# Nanobody contacts with a helix-turn-helix transcriptional regulator

An aspartate on one of the target's helices stood out at this site, drawing hydrogen bonds from two loops of the starting nanobody (VHH). The target was a helix-turn-helix transcriptional regulator from Actinomycetota, possibly a single domain of it. Every structure and outcome below was computed, and none rests on a binding measurement.

Target sequence: MPEVQADAHRVLCHIDELLAERGMTQTELAQRMGLSLVNLSILKNNRARAIRFSTLTALCDALQCQPGDLFSVRSGATTVHAPDGQP

Starting nanobody: QVQLQESGGGLVQSGGSLRLSCAASRNISSFWLTGWYRQAPGNQRELVASISSGGGIYYVDSVKGRFTISRDIAENTVYLQMNSLNPEDTAVYYCKGIIIRGTIVDYYWGKGTQVTVSS

Computed backbone of the complex, before any changes:
């Protein structure tokens, strides 16, 4: 039971893109990692609030990638420019 | 406009070596992933090797130990060194690049270079 509402974050997980490029299913990835399909789904759908470094290591080993390949941060800055005008 | 251009293909005897190059029209560090694919006649295009922006390297099992992917960021070029070639490696080899911008994923393909390995 979650104690806290879902954290607002801008982390995007790219596991689906890596699976597609490897020709690997998420079932196969979960098996290689010893991770449940439910936990993998939470991670790949951007619902995880945290990732353990042991899980991160296992992901990178199974997908033959680096941590920076798995995640990016979506720009959350809706930069509000000062209107062009008088100083 | 992203353009990828392969070179280095040709005819080689079994056991021989070739080095493929893929020149990009933009900084290759901007690609989330670059890689080599191949297509033999009558087959689907298949992944051979890839290198990610973070330096993660992947090979299909049939080429592990024989092929090496690398990149030269200063030259905007991705390489595939192919050693111990056999006739089953005969295919058109394509360079692919992937750019991810937020939730948008863009794919780019080269025109291909023929590799023919004679027995």
């Amino acid at each position: 039971m979650p104690e806290v509402q879902a954290d607002a974050h801008r982390v995007l997980c790219h596991i689906d893109e890596l699976l597609a490029e490897r020709g690997m299913t998420q079932t196969e990835l979960a098996q290689r990692m010893g991770l449940s399909l439910v936990n993998l789904s939470i991670l790949k759908n951007n619902r995880a609030r945290a990732i353990r470094f042991s899980t991160l290591t296992a992901l990178c080993d199974a997908l033959q990638c680096q941590p920076g390949d798995l995640f990016s941060v979506r720009s959350g800055a809706t930069t509000v420019h000062a209107p062009d005008g008088q100083p | 406009q992203v353009q990828l251009q392969e070179s280095g293909g040709g005819l080689v005897q079994s056991g021989g070596s070739l080095r493929l190059s893929c020149a990009a029209s933009r900084n290759i560090s901007s690609f989330w992933l670059t890689g080599w694919y191949r297509q033999a006649p009558g087959n689907q295009r298949e992944l051979v090797a890839s290198i990610s922006s973070g330096g993660g390297i992947y090979y299909v099992d049939s080429v592990k130990g024989r092929f090496t992917i690398s990149r030269d960021i200063a030259e905007n070029t991705v390489y595939l060194q192919m050693n111990s070639l056999n006739p089953e490696d005969t295919a058109v080899y394509y360079c692919k690049g992937i750019i991810i911008r937020g939730t948008i994923v863009d794919y780019y393909w080269g025109k291909g270079t023929q590799v023919t390995v004679s027995s």

Numbering runs sequentially along each chain rather than by an antibody scheme. All changes were in the nanobody, and each mutant was built on and compared with the current lead, initially the starting design.

That aspartate, D69, lay near the target's L18, C65 and Q64, while a helix presented E17, E21 and R22. The nanobody's CDR1 lay against H14, E17 and L18, its CDR2 ran from R22 to D69, and its CDR3 extended from E21 toward L12. Framework residue Y37 hydrogen-bonded to the target's E21.

## The helical face

The first mutant, W to Q at position 32 with I to N at position 57, was computed to be strongly unfavorable. W32 in CDR1 had rested on the target's H14, E17 and L18 and hydrogen-bonded to the D69 backbone, whereas I57 in CDR2 only grazed Q64. The mutant could not be placed reliably. Loss of the broad indole ring was the likelier cause, although the changes were not separated.

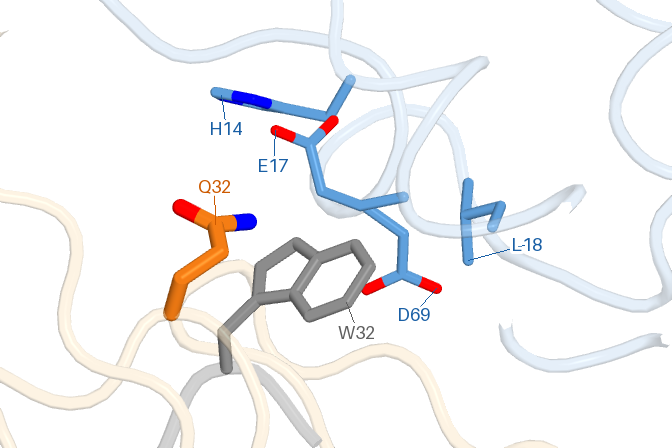
W to Q at position 32 near H14, E17, L18 and D69, with the old side chain gray, the new one orange and target residues blue. These views use one predicted model apiece and draw its polar contacts as dashes; the discussion ignores those that don't recur across predictions.

Pairing I to F at position 57 with K to M at position 96 was predicted to be unfavorable, and left the binding mode uncertain. K96 in CDR3 had formed a salt bridge with the target's E21. Methionine has similar reach but no charge, which may have mattered more than altering the marginal contact at position 57.

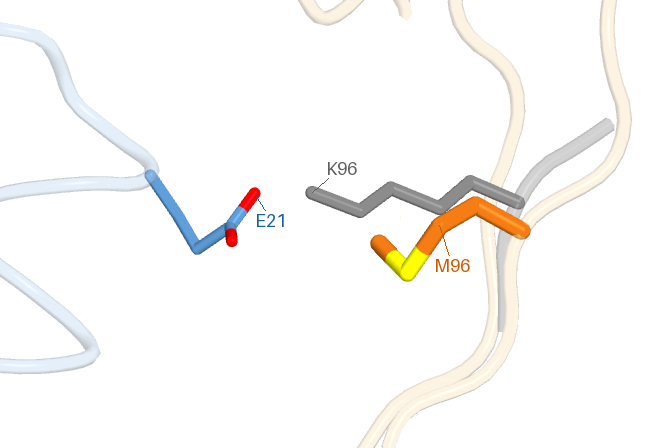
K to M at position 96, beside target E21.

L to I at position 33 with Y to E at position 58 was computed to be highly unfavorable. L33 in CDR1 had only brushed the target's E21 and R22, while Y58 in CDR2 lay against R22 and Q64. No dependable complex emerged. Glutamate could in principle pair with arginine, but it lacks the flat surface that the ring probably supplied.

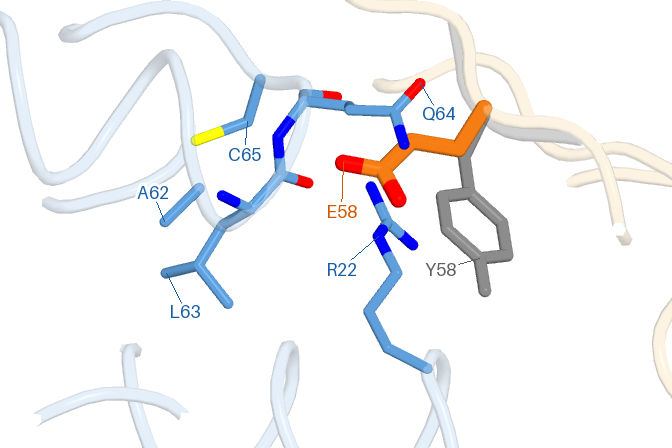
Y to E at position 58, laid onto the earlier design's pose, with target R22, A62, L63, Q64 and C65.

The calculation was unfavorable for S to Y at position 52 combined with K to I at position 96. S52 in CDR2 had touched and hydrogen-bonded to the target's D69, and the mutant had no well-defined placement. Crowding by tyrosine, loss of the K96 salt bridge to E21, or both could have been responsible.

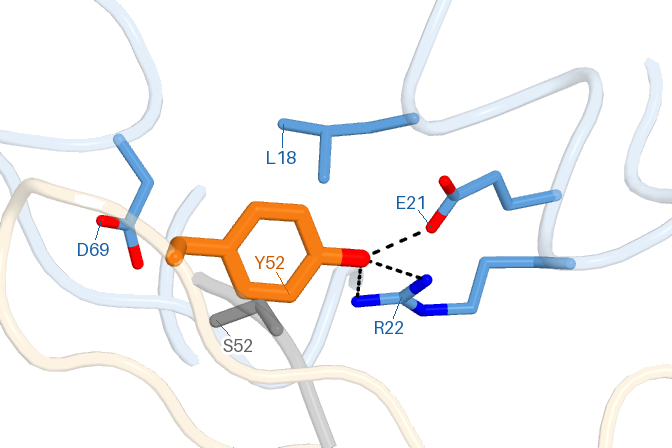
S to Y at position 52, with target L18, E21, R22 and D69.

## CDR2 between R22 and D69

G to Y at position 54 with I to T at position 57 was computed to be neutral. The backbone hydrogen bond from G54 to the target's D69 gave way to ring packing on G68 and D69, and the nanobody's L33 settled against E21. T57, like isoleucine, only skimmed Q64. Gains and losses may have cancelled, and the starting design remained the current lead.

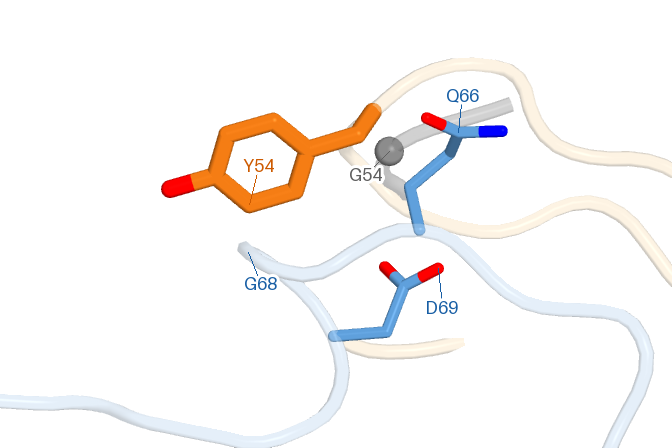
G to Y at position 54, near target Q66, G68 and D69.

S to D at position 50 with S to L at position 52 was computed to be favorable, and this mutant became the current lead. At position 50, a hydrogen bond to the target's R22 became a salt bridge. L52 gave up serine's hydrogen bond to D69 but packed against L18, C65 and D69, and the nanobody's L33 gained contact with E21. Charge pairing and the covering of a nonpolar patch were both plausible contributors.

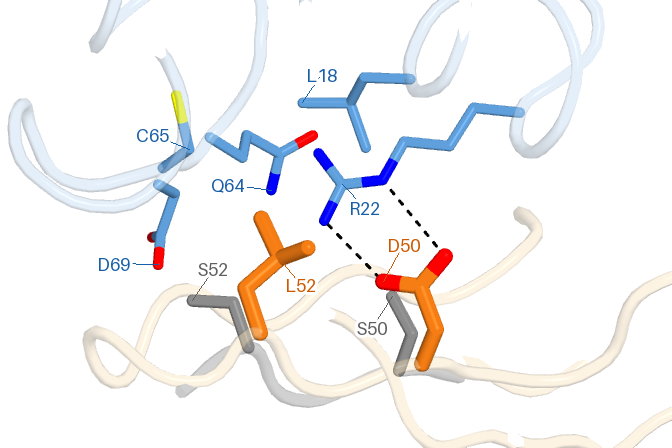
S to L at position 52 and S to D at position 50, with target L18, R22, Q64, C65 and D69.

On its own, D to F at position 50 was predicted to be strongly unfavorable. The salt bridge to the target's R22 was no longer possible, and no trustworthy pose was obtained. Unlike serine or aspartate, phenylalanine offers no polar group to the charged residues nearby, which may have contributed.

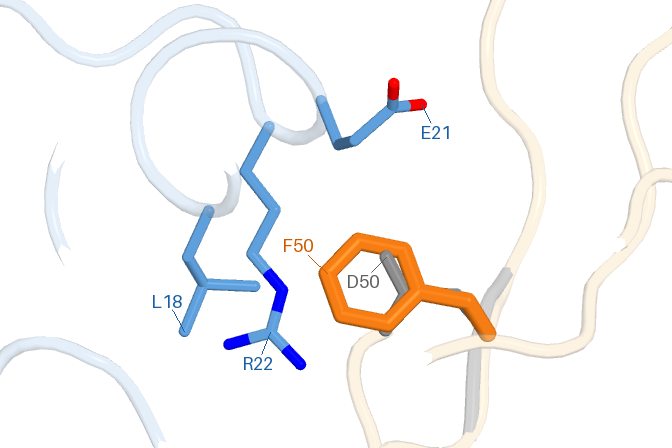
D to F at position 50, laid onto the earlier design's pose, with target L18, E21 and R22.

A single change of L to F at position 52 was computed to be markedly unfavorable. The ring kept leucine's contacts with the target's L18, C65 and D69 and also reached R22. However, the nanobody's G54 lost its backbone hydrogen bond to D69, and its D50 came close to the like-charged E21. The larger side chain apparently disturbed its neighbors at a cost that extra packing did not repay.

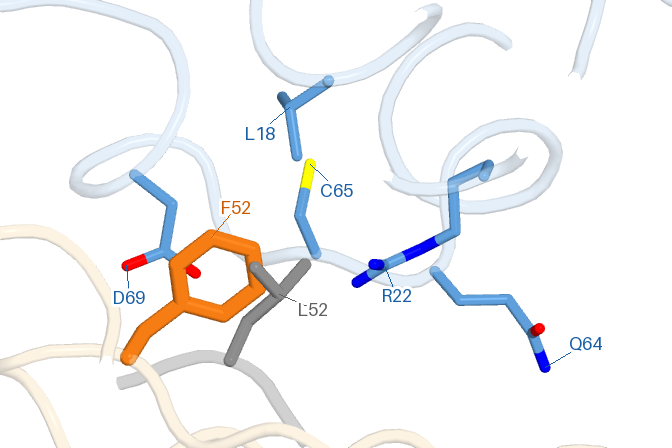
L to F at position 52, among target L18, R22, Q64, C65 and D69.

S to Y at position 53 with Y to N at position 58 was unfavorable by computation. S53 in CDR2 had hydrogen-bonded to the target's D69 in the current lead, but Y53 made only glancing contact. N58 still met R22 but no longer packed on Q64. Either loss could have accounted for the decline.

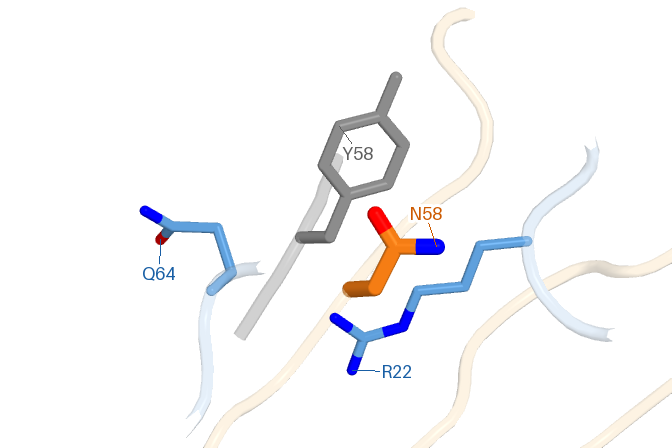
Y to N at position 58, beside target R22 and Q64.

## The loops around L18 and E21

Y to F at position 58 with V to T at position 105 was computed to make essentially no difference, and was not carried forward. F58 lay against the target's R22 and Q64 as tyrosine had, suggesting that the ring mattered more than its hydroxyl. At position 105 in CDR3, both residues only brushed E17.

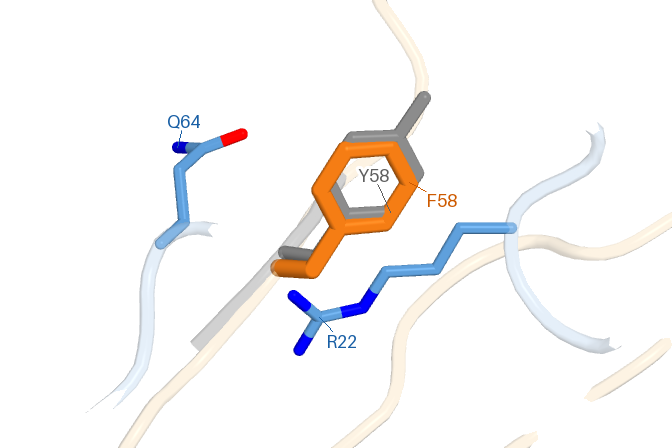
Y to F at position 58, beside target R22 and Q64.

For G to I at position 56 with I to A at position 100, the prediction was strongly unfavorable, and the complex was poorly defined. G56 in CDR2 had sat close to the target's R22, Q64, C65, Q66 and D69, where a branched side chain might not fit. In CDR3, alanine removed most of the side chain that had packed on H14.

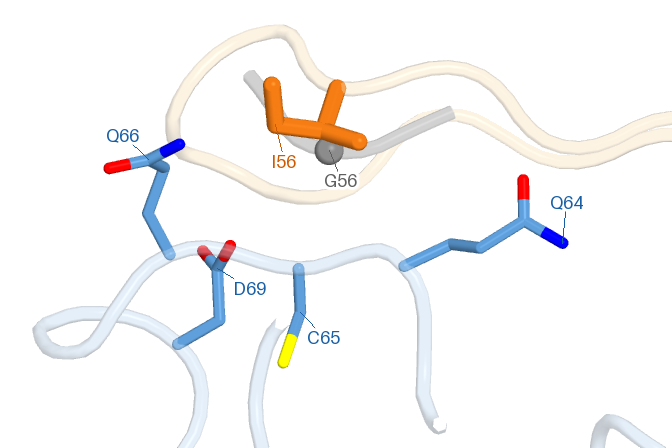
G to I at position 56, near target Q64, C65, Q66 and D69.

Y to D at position 58 with I to K at position 98 was computed to be very unfavorable. Y58 had covered the target's R22 and Q64, and I98 in CDR3 had leaned on E21. Each new charge was opposite to that of a nearby target residue, yet no reliable pose resulted. Possible salt bridges seemed a poor substitute for the existing packing.

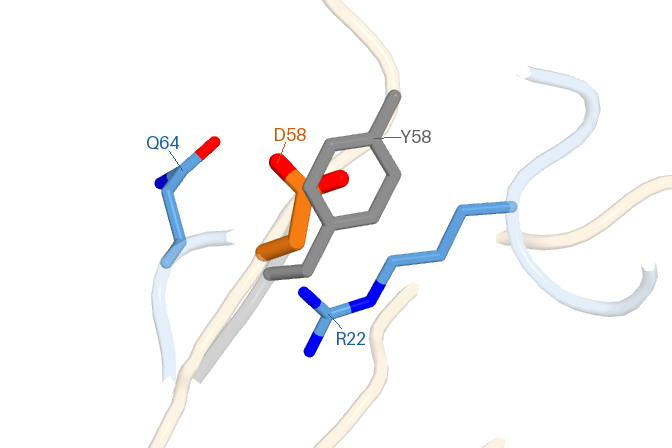
Y to D at position 58, laid onto the earlier design's pose, with target R22 and Q64.

W to Y at position 32 with L to Y at position 52 was predicted to be highly unfavorable. Y32 retained the target's H14 and the bond to the D69 backbone but lost E17 and L18. Y52 kept L18 and D69 and hydrogen-bonded to R22, but left C65. The nanobody shifted: its Y37 packed on E21, I98 lost that residue, D50 approached its like charge, and G54 lost its bond to D69. As with phenylalanine, a ring at position 52 may have been too bulky.

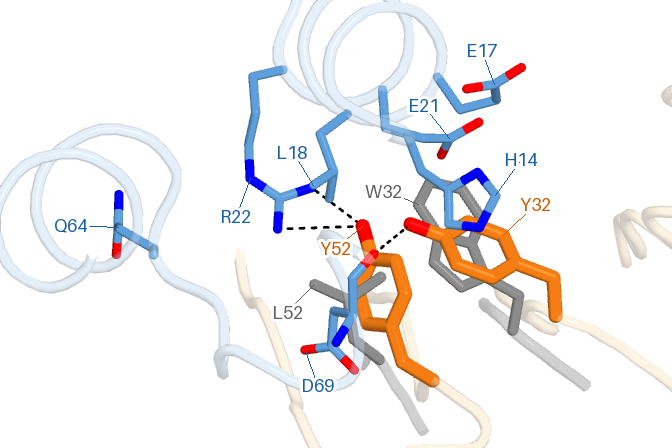
L to Y at position 52 and W to Y at position 32, with target H14, E17, L18, E21, R22, Q64 and D69.

## The CDR3 tip and the edges of the site

G to D at position 102 was computed to be favorable and was adopted into the current lead. Glycine at this CDR3 position had scarcely reached the target's L12 and H14. Aspartate packed against R74 and hydrogen-bonded to the S75 backbone, extending the interface onto a loop. A carboxylate readily accepts such bonds, and the nearby positive charge may have helped, although no salt bridge was seen.

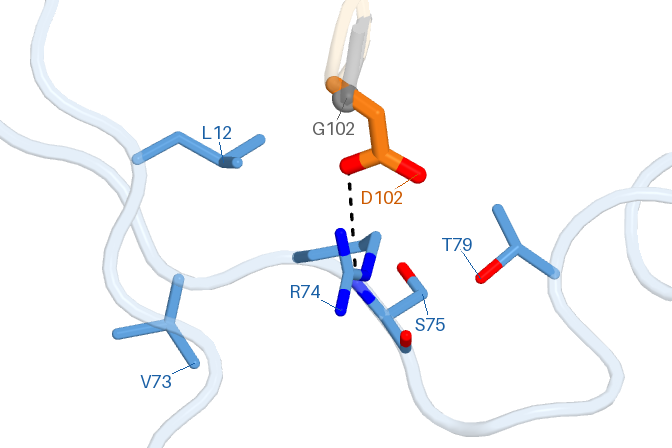
G to D at position 102, with target L12, V73, R74, S75 and T79.

Combining D to H at position 102 with T to S at position 103 was computed to be unfavorable. H102 still lay against the target's R74 but lost the bond to S75. S103, lacking threonine's methyl group, largely lost contact with L12. Both changes probably loosened the CDR3 tip.

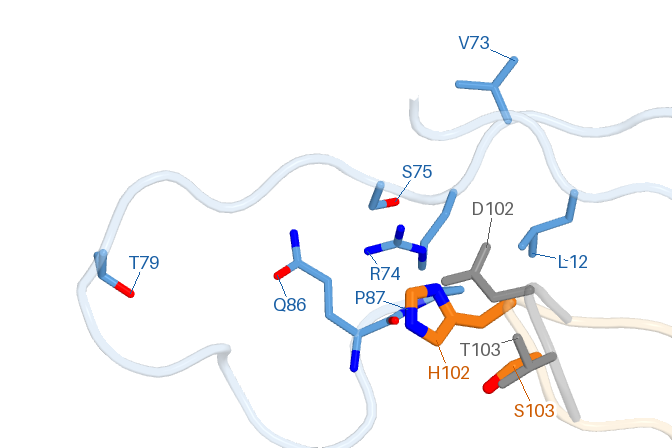
D to H at position 102 and T to S at position 103, with target L12, V73, R74, S75, T79, Q86 and P87.

G to V at position 55 with T to I at position 103 was strongly unfavorable in the calculation. The contacts did not explain this: V55 grazed the target's D69 as glycine had, and I103 still packed on L12. The CDR2 turn may have needed glycine's backbone flexibility.

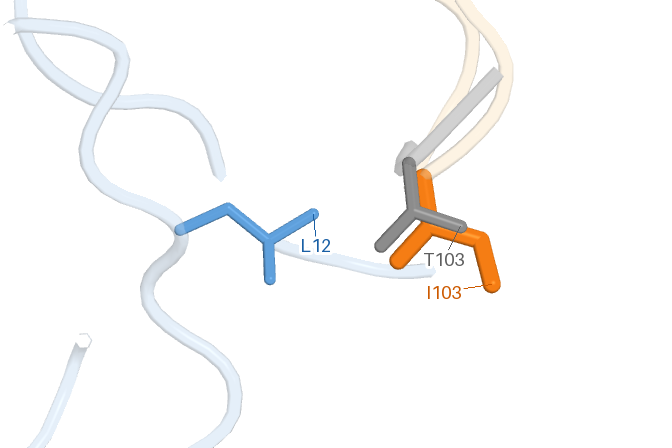
T to I at position 103, beside target L12.

D to Y at position 50 with G to F at position 54 was computed to be favorable, making this mutant the current lead. Y50 traded the salt bridge for packing on the target's L18 and R22. F54 covered G68 and D69 while keeping its backbone hydrogen bond, which Y54 had lost. The nanobody's S53 and G56 gained backbone bonds to D69 and its I100 reached E17, while L47 lost contact with R22.

Neither change was tested alone. The earlier result with F50 therefore did not exclude rings at that position; tyrosine's hydroxyl or the altered loop may have made the difference, but the contacts did not settle this.

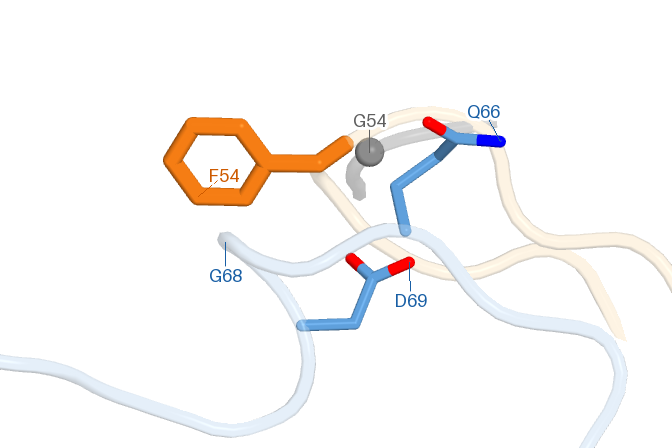
G to F at position 54, near target Q66, G68 and D69.

## The resulting design

That last mutant was the best overall, computed to be far more favorable than the start and with a confidently predicted interface. It differed from the start by Y50, L52, F54 and D102.

Final nanobody: QVQLQESGGGLVQSGGSLRLSCAASRNISSFWLTGWYRQAPGNQRELVAYILSFGGIYYVDSVKGRFTISRDIAENTVYLQMNSLNPEDTAVYYCKGIIIRDTIVDYYWGKGTQVTVSS

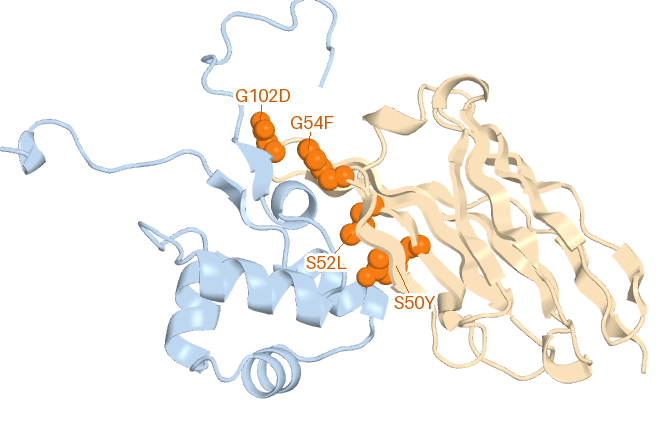
The whole final complex, with the target pale blue, the nanobody pale orange and side chains that differ from the start as orange spheres.

## What the target wants from a binder

The predictions favored nonpolar cover around the target's L18, flanked by polar anchors. The nanobody's W32 spanned H14, E17 and L18, leucine at position 52 fitted against L18 and C65, and Y or F at position 58 covered R22 and Q64. Y50 and F54 were favored as a pair, with CDR2 backbone hydrogen bonds to the target's D69.

Elsewhere, the favored designs kept K96, Y37 and I98 against the target's E21, I100 on H14 and T103 on L12. The clearest single gain was aspartate at position 102, beside the target's R74 and S75.

The predictions argued most directly against an aromatic ring at position 52, and against phenylalanine introduced alone at position 50. Evidence from paired changes also discouraged replacing W32, removing the charge at position 96 or the ring at position 58, and putting branched side chains in place of G55 or G56.